Q: The target is a Tredecimvirus protein with a LAGLIDADG homing endonuclease domain. Its sequence, possibly just one domain, is: MDISQRQFELLKGMLMSDGYANEVGRMEWSMINREFMEWFDEQLGDLSPGVRDITSQTTAYDEDEGRLFKSGTREHPDLERFSEWYTWPRRKKQFPSDLTLTPTSLKIWYAGDGCKREPEGSVRPTVVISNAMSIEDKEPAVDALEQEGLTPTIDDNEFRFDVETSEDFFDYVGEHVPGFEYKWP

The starting design, a helical minibinder of 65 residues, is: VKELFREYFGNVDYDDPEDLEIADAVFDVQFGFDLPISEEEYEALTDEELEQVSRDLFEEILAAR

A model of the two together, with the target as the first chain:
Amino acid sequence: MDISQRQFELLKGMLMSDGYANEVGRMEWSMINREFMEWFDEQLGDLSPGVRDITSQTTAYDEDEGRLFKSGTREHPDLERFSEWYTWPRRKKQFPSDLTLTPTSLKIWYAGDGCKREPEGSVRPTVVISNAMSIEDKEPAVDALEQEGLTPTIDDNEFRFDVETSEDFFDYVGEHVPGFEYKWP
Amino acid sequence: VKELFREYFGNVDYDDPEDLEIADAVFDVQFGFDLPISEEEYEALTDEELEQVSRDLFEEILAAR
């Protein structure tokens, strides 16, 4: 099967957020948001073997707070390029120096790691994307954002966007994804 | 280690729920998620020790199926 451009950008955004990609072109991710997981899985068609409830397989998750789900991809040669995002054998994920973003990949990155911040209450919301990488390791993502006109401020914990850039950000990515409506204005 | 994982994942039956569960477990070992050690112990391993732990767990998972 062939991976569409849209599917590739969805997977890139997932890898920028909660996803993992191994050396042989298989990806995996786990989230508590079932609605998003089912929607994302539908976008992948036959590339994904399906969404699975793994709550009973982990001792670190409090079952009183809901369920934990896992999905991923089949092995696919076009996905082997994502292994280059890691330093092996430590499996330390890094943004590649030639990272590019599209509305699709940025939307998914935001859905996974982003939040909407409302300084002073109901004024104009701002975008934040949480990321614990060093400032140096964030630079390829800063460059990719700058190429799209979405220049952030960064520190050790996050990418931050001022009010005007945040409005441009939401215009750029478009409408919300299922399950994360609360992260959009 | 890459050749071992390529041979394994190339033979997974993704329509078989048991094969998929095993594939998930093997993937988790590749990323150190289910190692029987603390995060501090993981960070203290040399690269060579980490690869050996991963091989041992991979073989253990396959032997138990």

Where on the target does it sit?

A: Across strands bearing the target's Y20, N22, R26 and K70, and nearby loops bearing E23, R52, E75 and W88 to R91. Every structure and verdict on binding here is computed, not measured. Each round is compared with the parent, the best design so far.

Q: Could V1→L, Q30→D and F31→M boost the binder's predicted grip on the target?

A: Yes, they likely do, and this becomes the parent. In the binder's second helix, D30 keeps glutamine's hydrogen bonds to the target's N22 and R91 and approaches the like-charged E23. M31 stays against the target's A21, N22 and Y86 but leaves Y20, W88 and R91. Neither residue at position 1 makes steady contact. These contacts don't explain the gain.

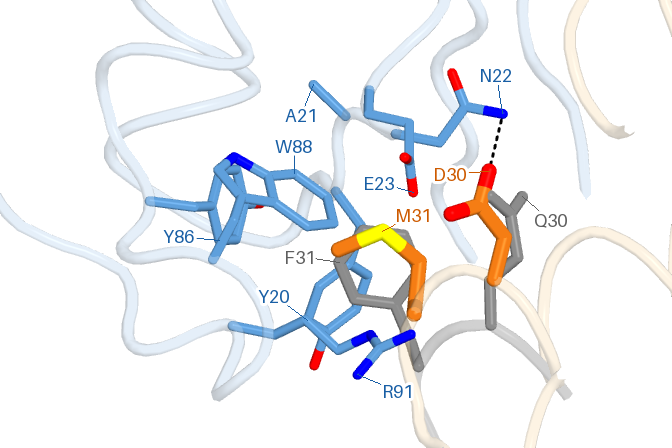
F31→M and Q30→D near the target's N22, E23, Y86 and R91, with old side chains gray, new ones orange and target residues blue. The close-ups each come from a single predicted structure, whose polar contacts are dashed; the text goes by what most predictions agree on, which may be fewer bonds.

Q: Predict the direction in which A23→R and F33→W shift affinity.

A: Downward; predicted affinity drops sharply. The binder's A23, in the second helix, makes a backbone hydrogen bond to the target's R26. Arginine loses it and brings positive charge beside the target's R26 and R52, while the binder's D24 loses its salt bridge to R26. Repulsion is a plausible cause. W33 touches the target's Y20 as phenylalanine does.

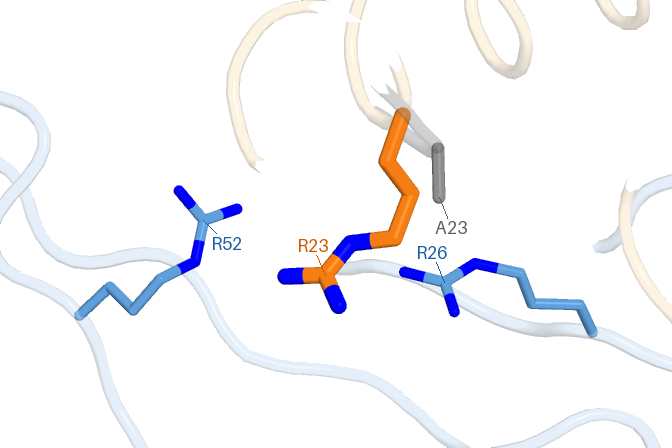
A23→R beside the target's R26 and R52.

Q: Would R6→N and E51→M leave the design binding any differently from the parent?

A: Yes, more weakly in the prediction. In the first helix, asparagine still touches the target's V24 but cannot replace arginine's salt bridge to E80. That loss may outweigh anything M51 gains by touching the target's W88 as well as P89.

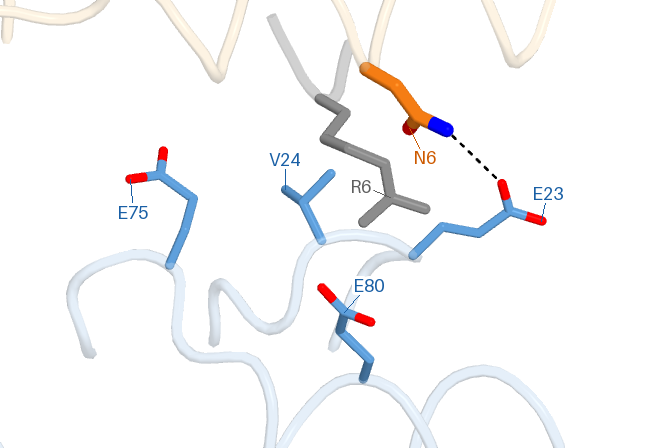
R6→N near the target's V24 and E80.

Q: Does the design bind better with K2→H, F33→R and D47→A?

A: No, it is predicted to bind worse. H2 keeps the target's E23 but loses V24, R33 only grazes the target's Y20, and alanine removes the fourth helix's salt bridge to the target's R90. Any of these could contribute.

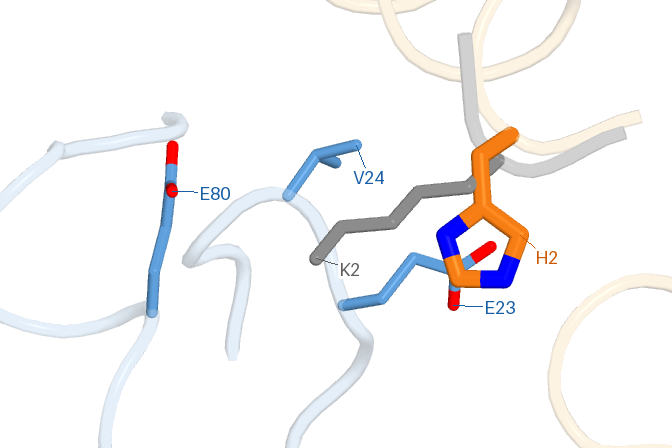
K2→H near the target's E23, V24 and E80.

Q: Could F9→M, L20→Y and F27→V strengthen binding?

A: No, predicted binding falls steeply. The model cannot place this binder reliably, so the new contacts are unknown. In the parent, F27 lies across the target's Y20 to N22 and R26 to E28, a surface valine seems too small to cover. But F9's contacts with the target's V24, R26 and E75, and L20's with P49 and R52, are also at stake.

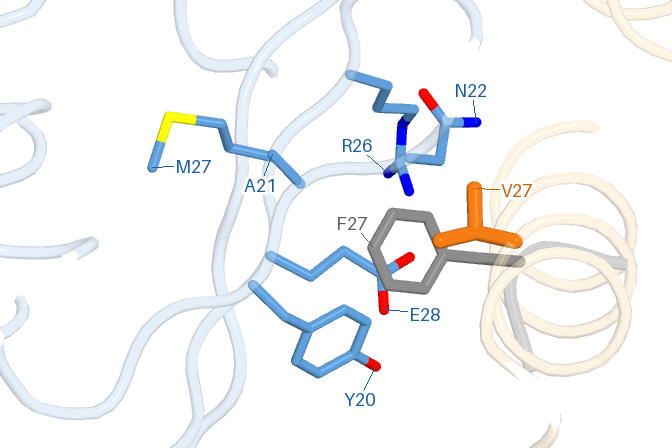
F27→V with the target's Y20 to N22 and R26 to E28.

Q: Which way do D24→R, F27→Y and F33→H move affinity?

A: Downward; it likely drops a long way. The binder's D24, in the second helix, forms salt bridges with the target's R26, R52 and K70. Arginine forfeits these and sets like charge against R52, probably a heavy cost. Y27 hydrogen-bonds to the target's backbone at Y20 and R26, and H33 still touches Y20, but the whole binder shifts.

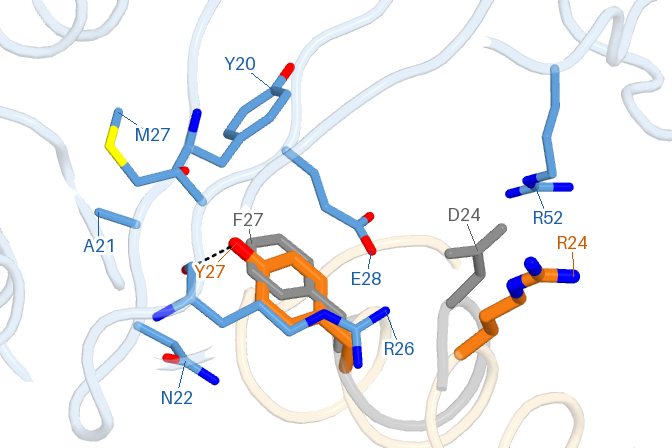
F27→Y and D24→R near the target's Y20, R26, E28 and R52.

Q: Would R6→H, F9→L and D24→K make any difference?

A: Yes, modelled binding is much weaker. Lysine likewise trades aspartate's salt bridges for like charge near the target's R52. H6 hydrogen-bonds to the target's E75 but loses E80, and L9 retains only the target's V24. Charge reversal is again a suspect, though not the only one.

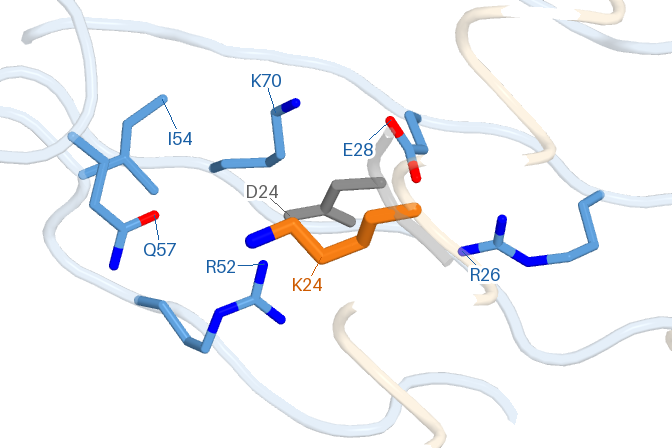
D24→K near the target's R26, R52 and K70.

Q: Is binding better with L20→M, D24→E and E51→F?

A: No, the prediction is worse. Glutamate keeps the negative charge, yet bridges only to the target's R52, losing R26 and merely touching K70. This suggests that length matters alongside charge. M20 also loses the target's R52, while F51 keeps the contact with P89.

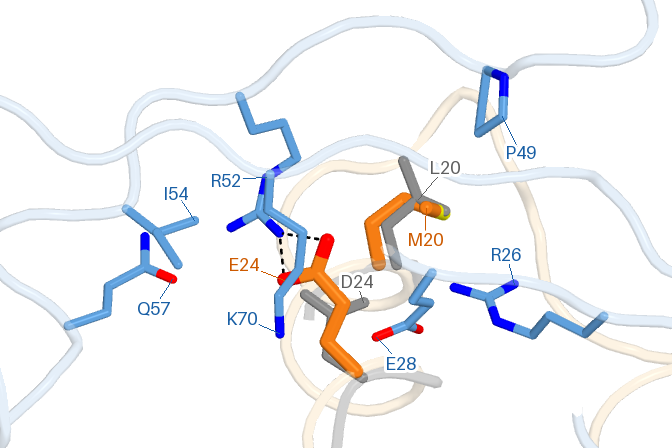
D24→E and L20→M near the target's R26, P49, R52 and K70.

Q: Could R6→N, L20→V and A23→L boost binding?

A: No, they likely reduce it greatly. N6 loses the target's E80 and hardly reaches V24. The shorter V20 keeps the target's R52 but not P49, and L23 rests against R26 without alanine's backbone hydrogen bond. Several losses may be adding up.

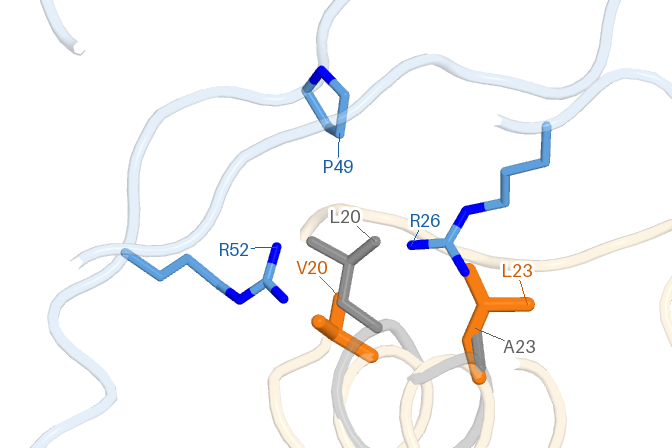
L20→V and A23→L near the target's R26, P49 and R52.

Q: Predict how A23→W and F33→L shift affinity.

A: Downward; affinity likely drops. Tryptophan keeps the backbone bond to the target's R26 and spreads over R26, P49, R52 and T73, while L33 still meets the target's Y20. The binder's D30 moves off the target's E23, but the contacts offer no clear explanation. Touching more of the target is no guarantee of improvement.

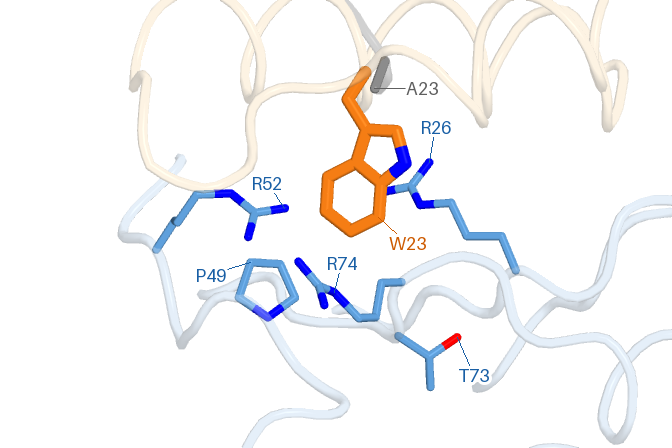
A23→W among the target's R26, P49, R52 and T73.

Q: Would Y14→W, E21→M and Y42→F change binding?

A: No, it is predicted to be essentially the same, and the parent stays. In the binder's first loop, W14 gives up the target's P49 and a hydrogen bond to the E75 backbone, but lies against R26, R74 and E75. F42 loses tyrosine's side-chain bond to the target's R90 while keeping its own backbone bond. M21 loses only a faint contact with the target's Q57. Both aromatic swaps seem tolerated.

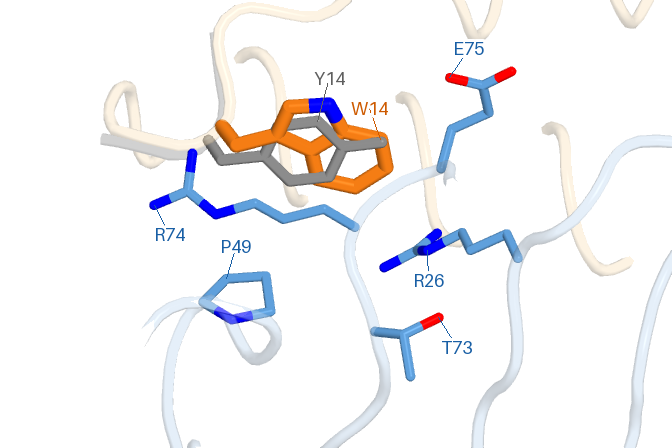
Y14→W near the target's R26, P49, R74 and E75.

Q: Does it bind better with F5→R, F33→H and E51→Q?

A: No, about the same in the prediction, so the parent stands. Where F5 only brushes the target's E23 and V24, arginine forms a salt bridge with E23 but nears the positive R91. The binder's D30 also loses its hydrogen bond to the target's N22, so gains and losses may cancel. H33 and Q51 preserve contact with the target's Y20 and P89, respectively.

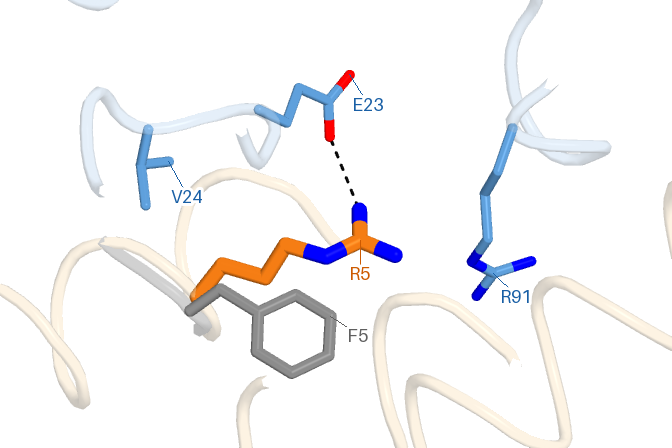
F5→R near the target's E23, V24 and R91.

Q: Could K2→R and L50→F tighten binding?

A: No, they likely weaken it. Like histidine there, R2 touches the target's E23 but loses V24. In the fourth helix, F50 adds the target's P89 to leucine's contact with R90, yet the binder's Y42 loses a hydrogen bond to the R90 backbone. The bigger ring may disturb that loop's fit.

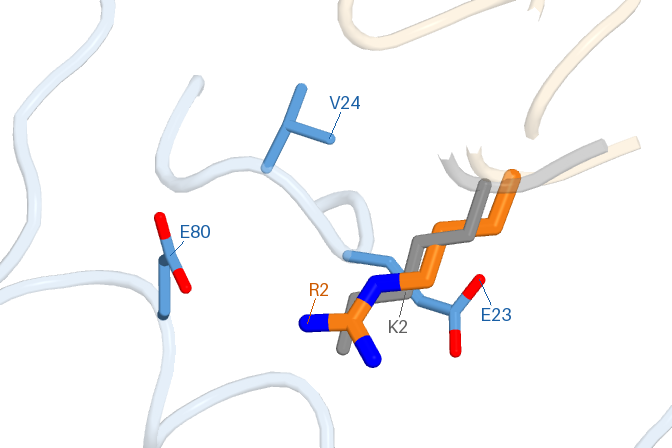
K2→R near the target's E23, V24 and E80.

Q: In which direction do D24→E and Y42→P take affinity?

A: Downward; a large drop is expected. E24 again bridges to the target's R52 alone. P42 keeps the backbone bond to the target's R90 but loses tyrosine's other contacts there, and proline may strain the third helix. That could be why this fares worse than the earlier glutamate design.

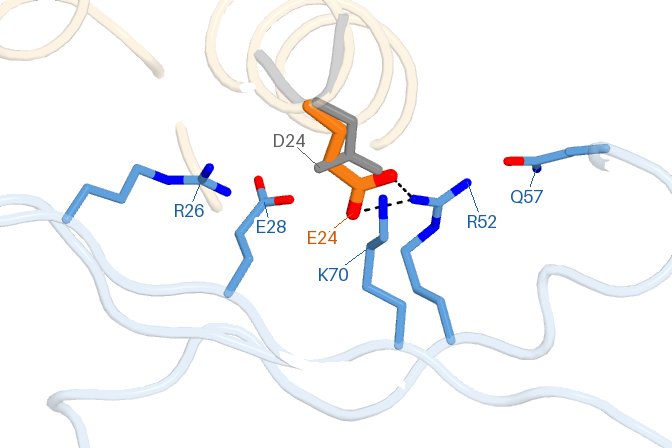
D24→E near the target's R26, R52 and K70.

Q: Would R6→M and D30→Q leave it binding any differently?

A: Yes, more weakly, as modelled. Methionine keeps the target's V24 but, like asparagine and histidine, loses the salt bridge to E80. Q30 restores the starting residue and retains the hydrogen bonds to the target's N22 and R91. The missing bridge is the more visible loss, though the reversion could matter too.

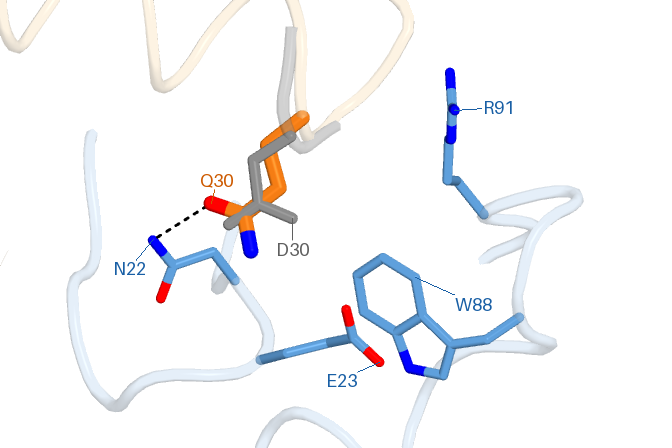
D30→Q near the target's N22, E23 and R91.

Q: Does the design bind better with G10→R and E21→K?

A: Yes, better in the prediction, and it becomes the parent. Glycine scarcely meets the target's E75, whereas R10 lies against it and forms a salt bridge. The binder's K2 also gains a bridge to the target's E80. K21, like glutamate, only skims the target's Q57. Matching the acidic patch is a plausible reason, though neither substitution is tested alone.

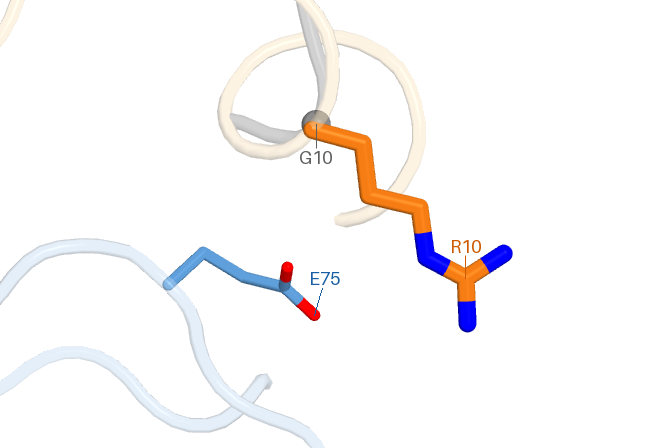
G10→R beside the target's E75.

Q: Which design is best overall?

A: That one, carrying V1→L, G10→R, E21→K, Q30→D and F31→M. It is predicted to bind far better than the start, with a confidently modelled interface. Its sequence is: LKELFREYFRNVDYDDPEDLKIADAVFDVDMGFDLPISEEEYEALTDEELEQVSRDLFEEILAAR

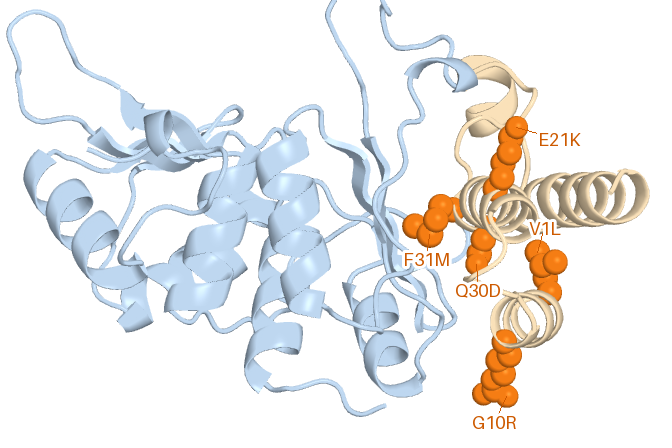
The final complex, with the target pale blue, the binder pale orange and side chains that differ from the start as orange spheres.

Q: What does this target want from a binder?

A: Substitutions come in groups, so each preference is an inference. The predictions favor positive side chains on the first helix, K2, R6 and R10, facing the target's E75 and E80, with F9 against the target's V24 and R26.

On the second helix they favor a short acid, D24, at the target's R26, R52 and K70, with a small A23 beside it, leucine at 20 and F27 across the strands. D30 and M31 suit the area around the target's N22. Further along, they favor an aromatic at 42, plus D47 and L50, around the target's P89 and R90. The binder's 14 seems to accept either tyrosine or tryptophan, and 33 and 51 allow some variation.

The predictions argue against positive charge at the binder's 23 or 24, lengthening D24, removing R6's salt bridge, shrinking F9 or F27, and placing proline at 42.